# Reading a minibinder's interface with a PepSY domain protein

The surface this binder covers is mostly β-sheet, with exposed methionines and aromatic rings set among small polar side chains and several arginines. It belongs to a bacterial PepSY domain-containing protein, and the 69-residue binder lays the second and third of its three helices across it.

Target sequence: MRILCMFSVFLVLLTNVAKADDRPFTSDNTQAEYLKTLEFSGILLNASVDELIEHFKAQGFSNIQDMPLGLKGRNVSMRNPDAMGSSVTIMDVPSTGVRNATIGLRSASKGKTWKVMPYGSDLQGIVDTLCDGKIEQESSQTEAIHCAEDSGILYIFAHVTDDSGVKYRLNVMATAASMLRVSYSHN

Starting binder: MTDKELIEFLEKVVPDMDEKEFRKIMKELHKIQIEMEEDGDYDEEDYEDLLEVQHYFFAVYNMKEAKND

All structures here are predicted, and every binding outcome is computed from them rather than measured. Each step mutates the current lead, initially the starting binder, and is compared with it.

## Step 1: D3K+L10E

In the binder's first helix, Asp3 forms a salt bridge with target Arg79, while Leu10 has no steady target contact. The predicted binding call for D3K+L10E is essentially no change, so the lead stays.

The pose shifts, Lys3 finds no partner, and Glu10 only grazes target Phe7. The lost salt bridge seems dispensable, though new packing elsewhere may compensate.

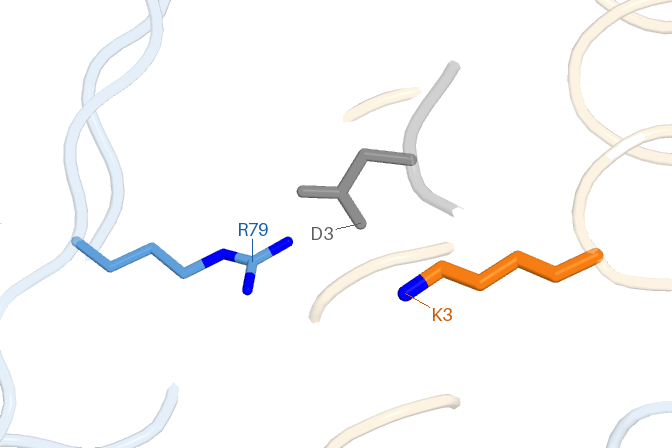
D3K near target Arg79, with the old binder laid onto the new pose, the old side chain gray, the new one orange and target residues blue. The close-ups each come from a single predicted structure, whose polar contacts are dashed; only those that persist from model to model count as bonds in the text.

## Step 2: Y42R+E45L

Binder Tyr42 sits in a loop without a steady partner, and Glu45, in the third helix, pairs with target Arg2. With both mutated, the modelled hold is neither tighter nor looser, and neither mutation is kept.

Leu45 loses the salt bridge, and Arg42 approaches the like charge of target Arg106. Both look unfavorable, so charge may matter little at this edge.

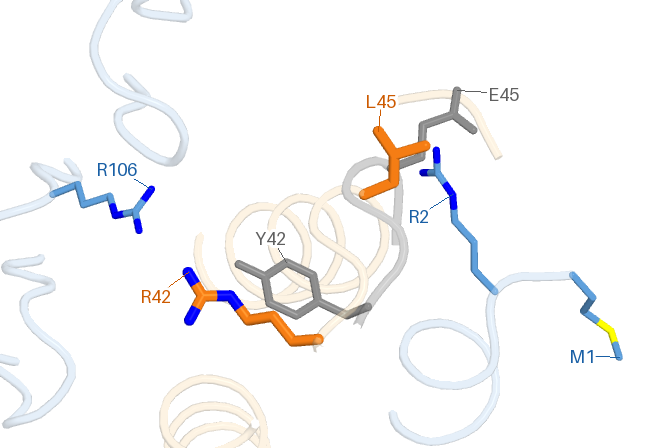
E45L and Y42R with target Met1, Arg2 and Arg106.

## Step 3: V60L+N62L

On the binder's third helix, Val60 brushes target Met91, while Asn62 hydrogen-bonds to target Asn171 and packs against Ser183. Were the binder to take on V60L+N62L, the expected result would be a loss of binding. The lead stands.

Leu60 still hardly reaches Met91. Leu62 adds packing against target Arg169 and Tyr184 but cannot hydrogen-bond, and covering the Asn171 amide without satisfying it is a plausible cost.

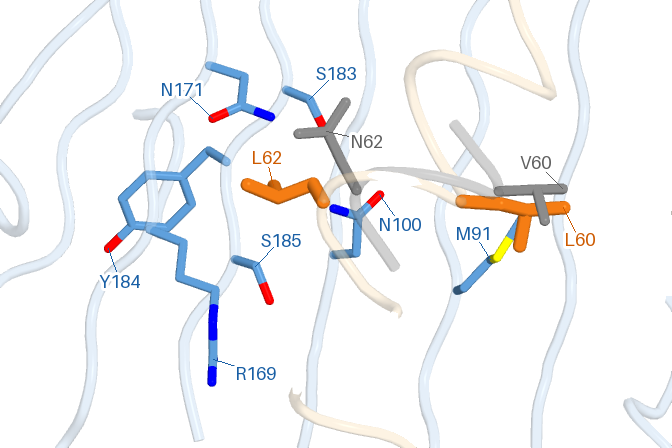
N62L and V60L with target residues including Met91, Arg169, Asn171 and Ser183.

## Step 4: V60G+K67Y

Binder Val60 and Lys67 make only glancing contacts, with target Met91 and Val98 respectively. The V60G+K67Y variant is predicted to associate about as readily as the current lead and is set aside.

In a shifted pose, Gly60 loses touch with the target and Tyr67 rests on target Thr96. Either both matter little, or the new packing offsets glycine's poor fit in a helix.

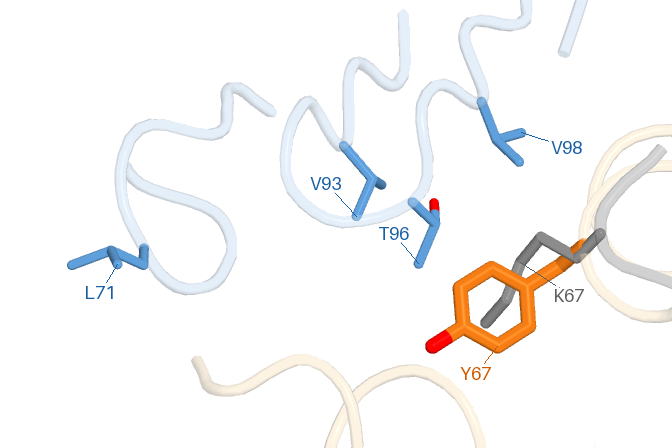
K67Y with target Leu71, Val93, Thr96 and Val98.

## Step 5: L50Y+D69E

Binder Leu50 has no steady target contact. The terminal Asp69 has several, packing against target Phe25 and Lys167, pairing with Arg169 and hydrogen-bonding to Asn187. The computed call for L50Y+D69E is a loss, leaving the lead unchanged.

Tyr50 reaches target Met6, but Glu69 keeps only the salt bridge. The shorter aspartate may fit this corner better, although the pose also moves and contacts elsewhere disappear.

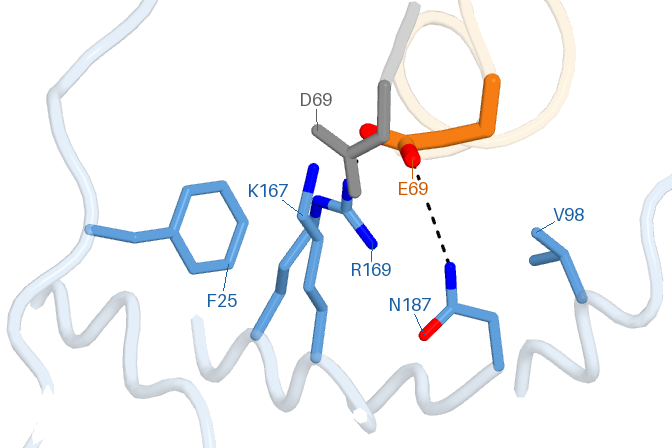
D69E with target Phe25, Val98, Lys167, Arg169 and Asn187.

## Step 6: Y42L+E52D

Binder Tyr42 is free of the target, whereas Glu52 both packs and pairs with target Arg79. The predicted effect of Y42L+E52D on the binder's hold is negligible, and the lead remains.

Leu42 is equally unengaged. Asp52 gives up the packing but retains the salt bridge, suggesting that the acid's length is not critical.

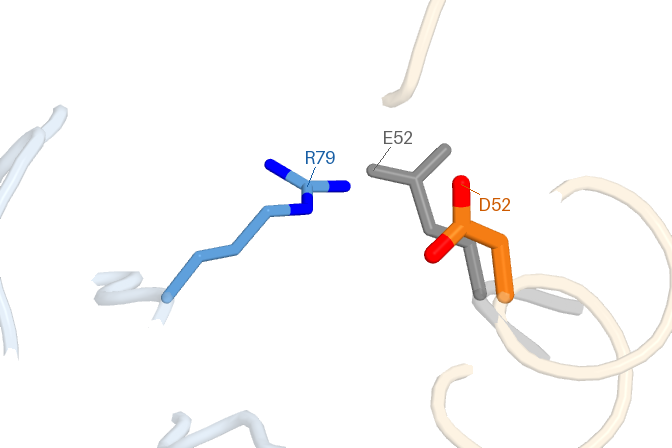
E52D beside target Arg79.

## Step 7: L51P+A66K

In the third helix, binder Leu51 lies against target Gly85, and Ala66 lightly touches target Val98, Arg169, Ser185 and Asn187. Adopting L51P+A66K would be expected to weaken binding, so both are dropped.

Pro51 still meets Gly85, but proline lacks the amide hydrogen a helix needs. Lys66 pairs with target Asp22 while approaching positive Arg169, and binder Met63 loses target Val93 and Val98. Either helix strain or repulsion could be responsible.

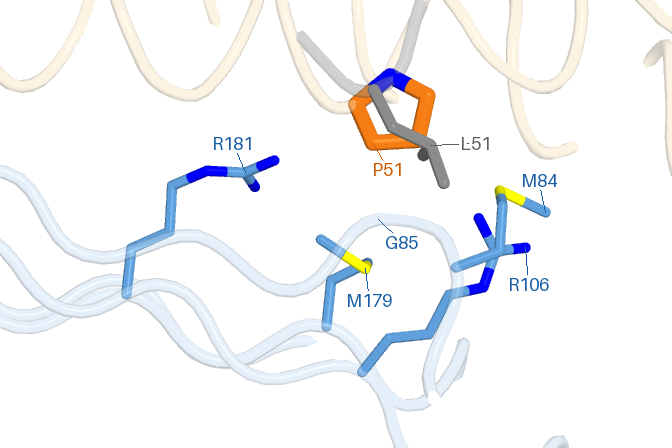
L51P with target Met84, Gly85, Arg106, Met179 and Arg181.

## Step 8: K27R+H30Y

On the binder's second helix, Lys27 pairs with target Asp150 and packs on Ile153, while His30 rests against target Ile153 and Thr175. The K27R+H30Y variant is predicted to associate more readily and becomes the current lead.

The pose shifts, and Arg27 trades the salt bridge for a hydrogen bond to target Tyr155. Tyr30 extends its packing to target Met173, Met179 and Arg181 and hydrogen-bonds to the Met173 backbone. A larger ring with a polar tip probably suits this mixed patch, though the two contributions cannot be separated.

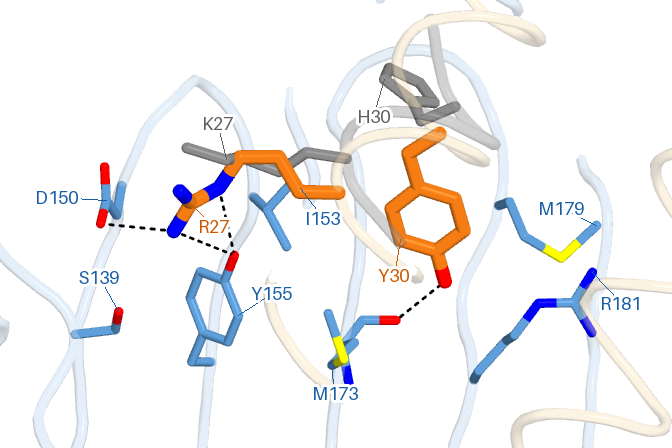
H30Y and K27R with target residues including Asp150, Ile153, Tyr155, Met173 and Arg181.

## Step 9: R23M+E52Y

Binder Arg23 hydrogen-bonds to target Ser139 and Gln141 and packs against Tyr155 and Phe157, but lies close to the target's own Arg23. Binder Glu52 now only skims target Arg79. The modelled call for R23M+E52Y is a gain, and both are carried forward.

Met23 keeps the aromatic contacts and adds target Met173, with no like charge to accommodate. Tyr52 packs along target Arg79 and hydrogen-bonds to the Gly85 backbone, while binder Tyr30 gains a hydrogen bond to target Arg181. Better packing and relieved repulsion may both contribute.

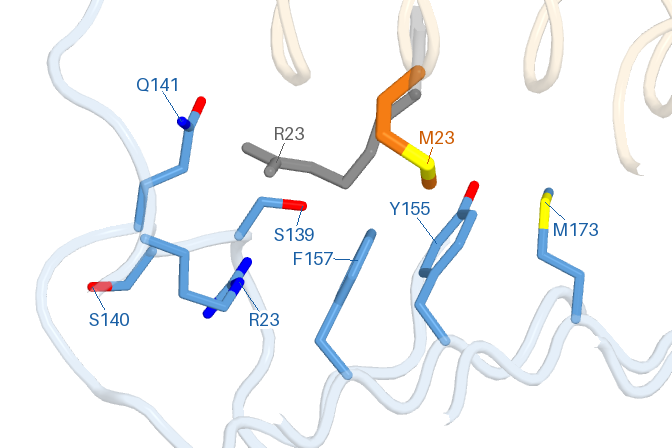
R23M with target residues including Arg23, Tyr155, Phe157 and Met173.

## Step 10: E48D+Y56Q+K67I

Along the third helix, binder Glu48, Tyr56 and Lys67 pack against target Met84, Ser77 and Val98 respectively. With all three mutated, the computed hold is tighter, making this the current lead.

Asp48 keeps Met84, pairs with target Arg79 and takes over the Gly85 backbone hydrogen bond from binder Tyr52. Gln56 hydrogen-bonds to target Ser77 and Thr89, and Ile67 packs on target Val93. Each matches its neighbors' chemistry, acid to base, amide to hydroxyls and hydrocarbon to hydrocarbon, but none is tested alone.

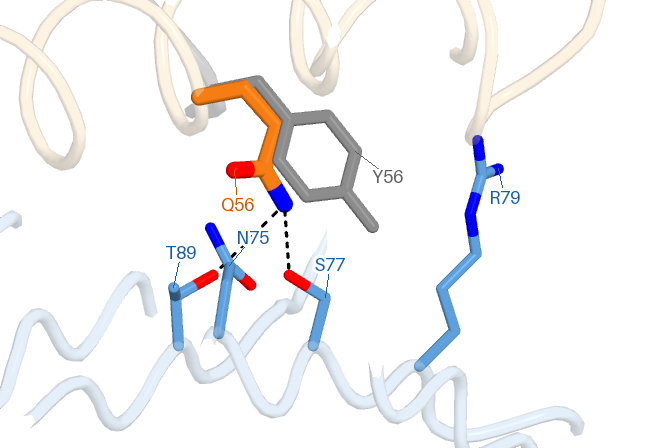
Y56Q with target Asn75, Ser77, Arg79 and Thr89.

## Step 11: I7T+A59Y

Binder Ile7 packs against target Met67, and Ala59 sits on target Thr89 and Thr102. Were the binder to take on I7T+A59Y, the predicted result would be a large loss of binding. The lead is retained.

Thr7 lets go of Met67, and neighboring binder Glu11 loses target Leu69. Tyr59 gains no partners for all its bulk. Crowding against the sheet and a loosened first helix are both plausible causes.

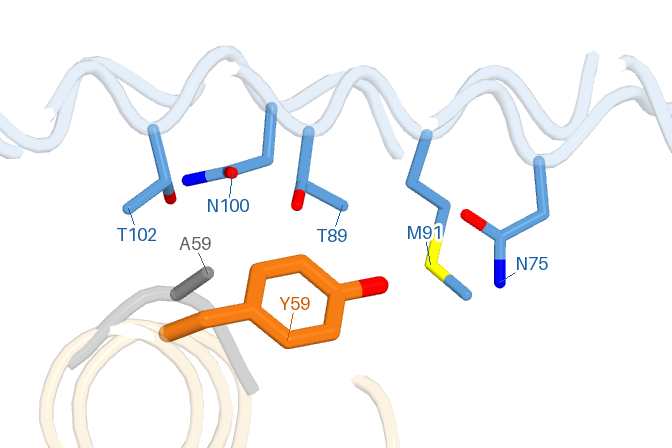
A59Y with target Asn75, Thr89, Met91, Asn100 and Thr102.

## Step 12: D3E+E11M

In the first helix, binder Asp3 pairs with target Arg79 and Glu11 lies against target Leu69. The D3E+E11M variant is expected to associate far less readily than the current lead and is discarded.

Glu3 preserves the salt bridge, and Met11 keeps Leu69 while adding target Asn75. Binder Met63 loses target Leu69 and Asp92, but the contacts do not really explain so large a drop.

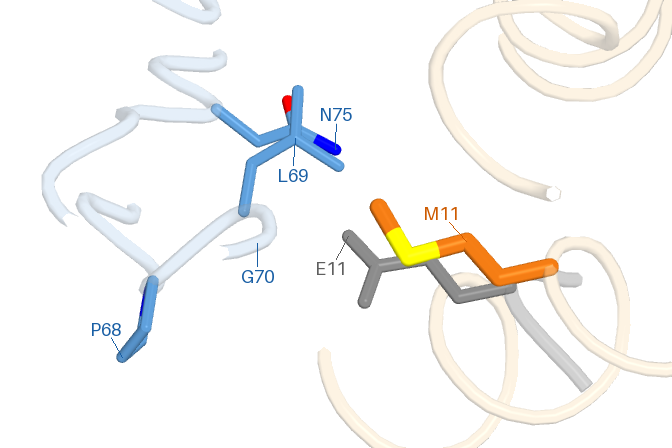
E11M with target Pro68, Leu69, Gly70 and Asn75.

## Step 13: Y30D+M63A

Binder Tyr30 covers target Ile153, Met173 and Thr175 and hydrogen-bonds to Arg181. Binder Met63 nestles among target Leu69, Met91, Asp92, Val98, Arg99 and Asn100. The predicted call for Y30D+M63A is a heavy loss, so neither is adopted.

The pose shifts. Asp30 hydrogen-bonds to target Thr175 and the Ala177 backbone but abandons Met173 and Arg181, while Ala63 reaches only Met91 and Asn100. The new polar contacts apparently cannot repay the packing lost at two sites.

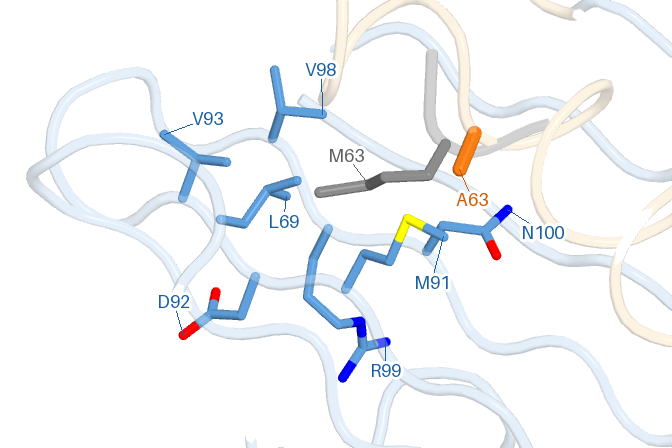
M63A with target residues including Leu69, Met91, Val98 and Asn100.

## Step 14: E37L+Q54W

Binder Glu37 hydrogen-bonds to target Ser178, and Gln54 both packs against and hydrogen-bonds to target Arg181. With E37L+Q54W the modelled hold is looser, and the lead stays.

Leu37 merely grazes target Ala177, and Trp54 packs on Arg181 without the hydrogen bond. Binder Tyr30 and Gln33 also lose their bonds to Arg181 and Ser178, so a disrupted polar network is the likely reason.

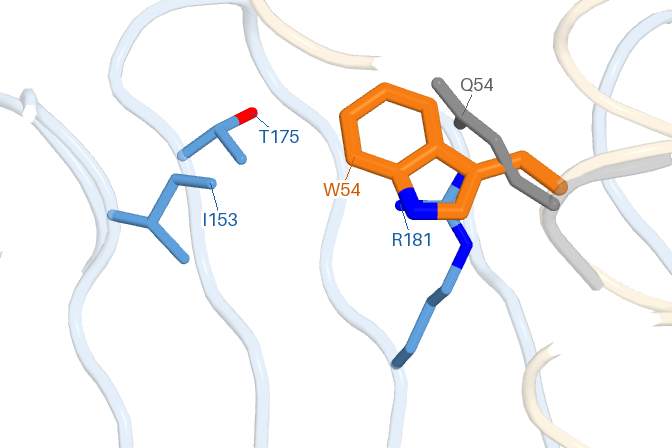
Q54W with target Ile153, Thr175 and Arg181.

## Step 15: E11I+Y30F+Q33R

Binder Glu11 rests on target Leu69, Tyr30 bridges target Met173 and Arg181, and Gln33 hydrogen-bonds to target Ser178. Taking on E11I+Y30F+Q33R would be expected to weaken binding sharply, and the variant is dropped.

Ile11 and Arg33 keep their predecessors' partners. Phe30, lacking the hydroxyl, loses both the Arg181 hydrogen bond and the Met173 packing. That makes it a natural suspect, although replacing Glu11 also accompanied a large predicted loss in step 12.

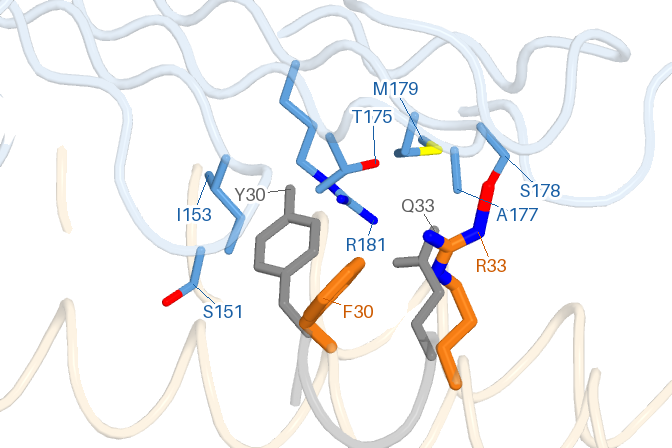
Y30F and Q33R with target residues including Ile153, Thr175, Ser178 and Arg181.

## The resulting design

The best design comes from step 10 and carries R23M+K27R+H30Y+E48D+E52Y+Y56Q+K67I. Its interface is confidently modelled, and its predicted binding is far better than the starting binder's.

Final binder: MTDKELIEFLEKVVPDMDEKEFMKIMRELYKIQIEMEEDGDYDEEDYDDLLYVQHQFFAVYNMKEAIND

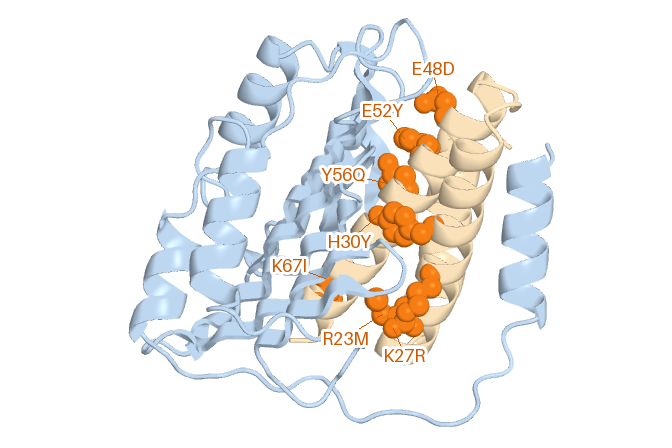
The whole final complex, with the target pale blue, the binder pale orange and side chains that differ from the start as orange spheres.

## What this target wants

On the binder's second helix, the predictions favor methionine at 23 against target Tyr155, Phe157 and Met173, and tyrosine at 30, offering both a ring and a hydroxyl. Arginine suits 27, where it pairs with target Asp150 in the final model.

On the third helix, binder His55 and Phe58, never mutated, lie broadly across the sheet. Around them the models favor a small residue at 59, a long hydrophobic one at 63 and isoleucine at 67. Binder Asp48 and Tyr52 flank target Arg79, and Asp69 pairs with target Arg169. Hydrogen-bonding side chains are preferred at binder positions 37, 54, 56 and 62, facing target Ser178, Arg181, Ser77 and Thr89, and Asn171 respectively.

The predictions argue against trading those hydrogen bonds for hydrophobic bulk, shrinking the large packing residues, putting proline in the third helix, or replacing binder Ile7 or Glu11. Because every step combines mutations, each single-position preference remains an inference.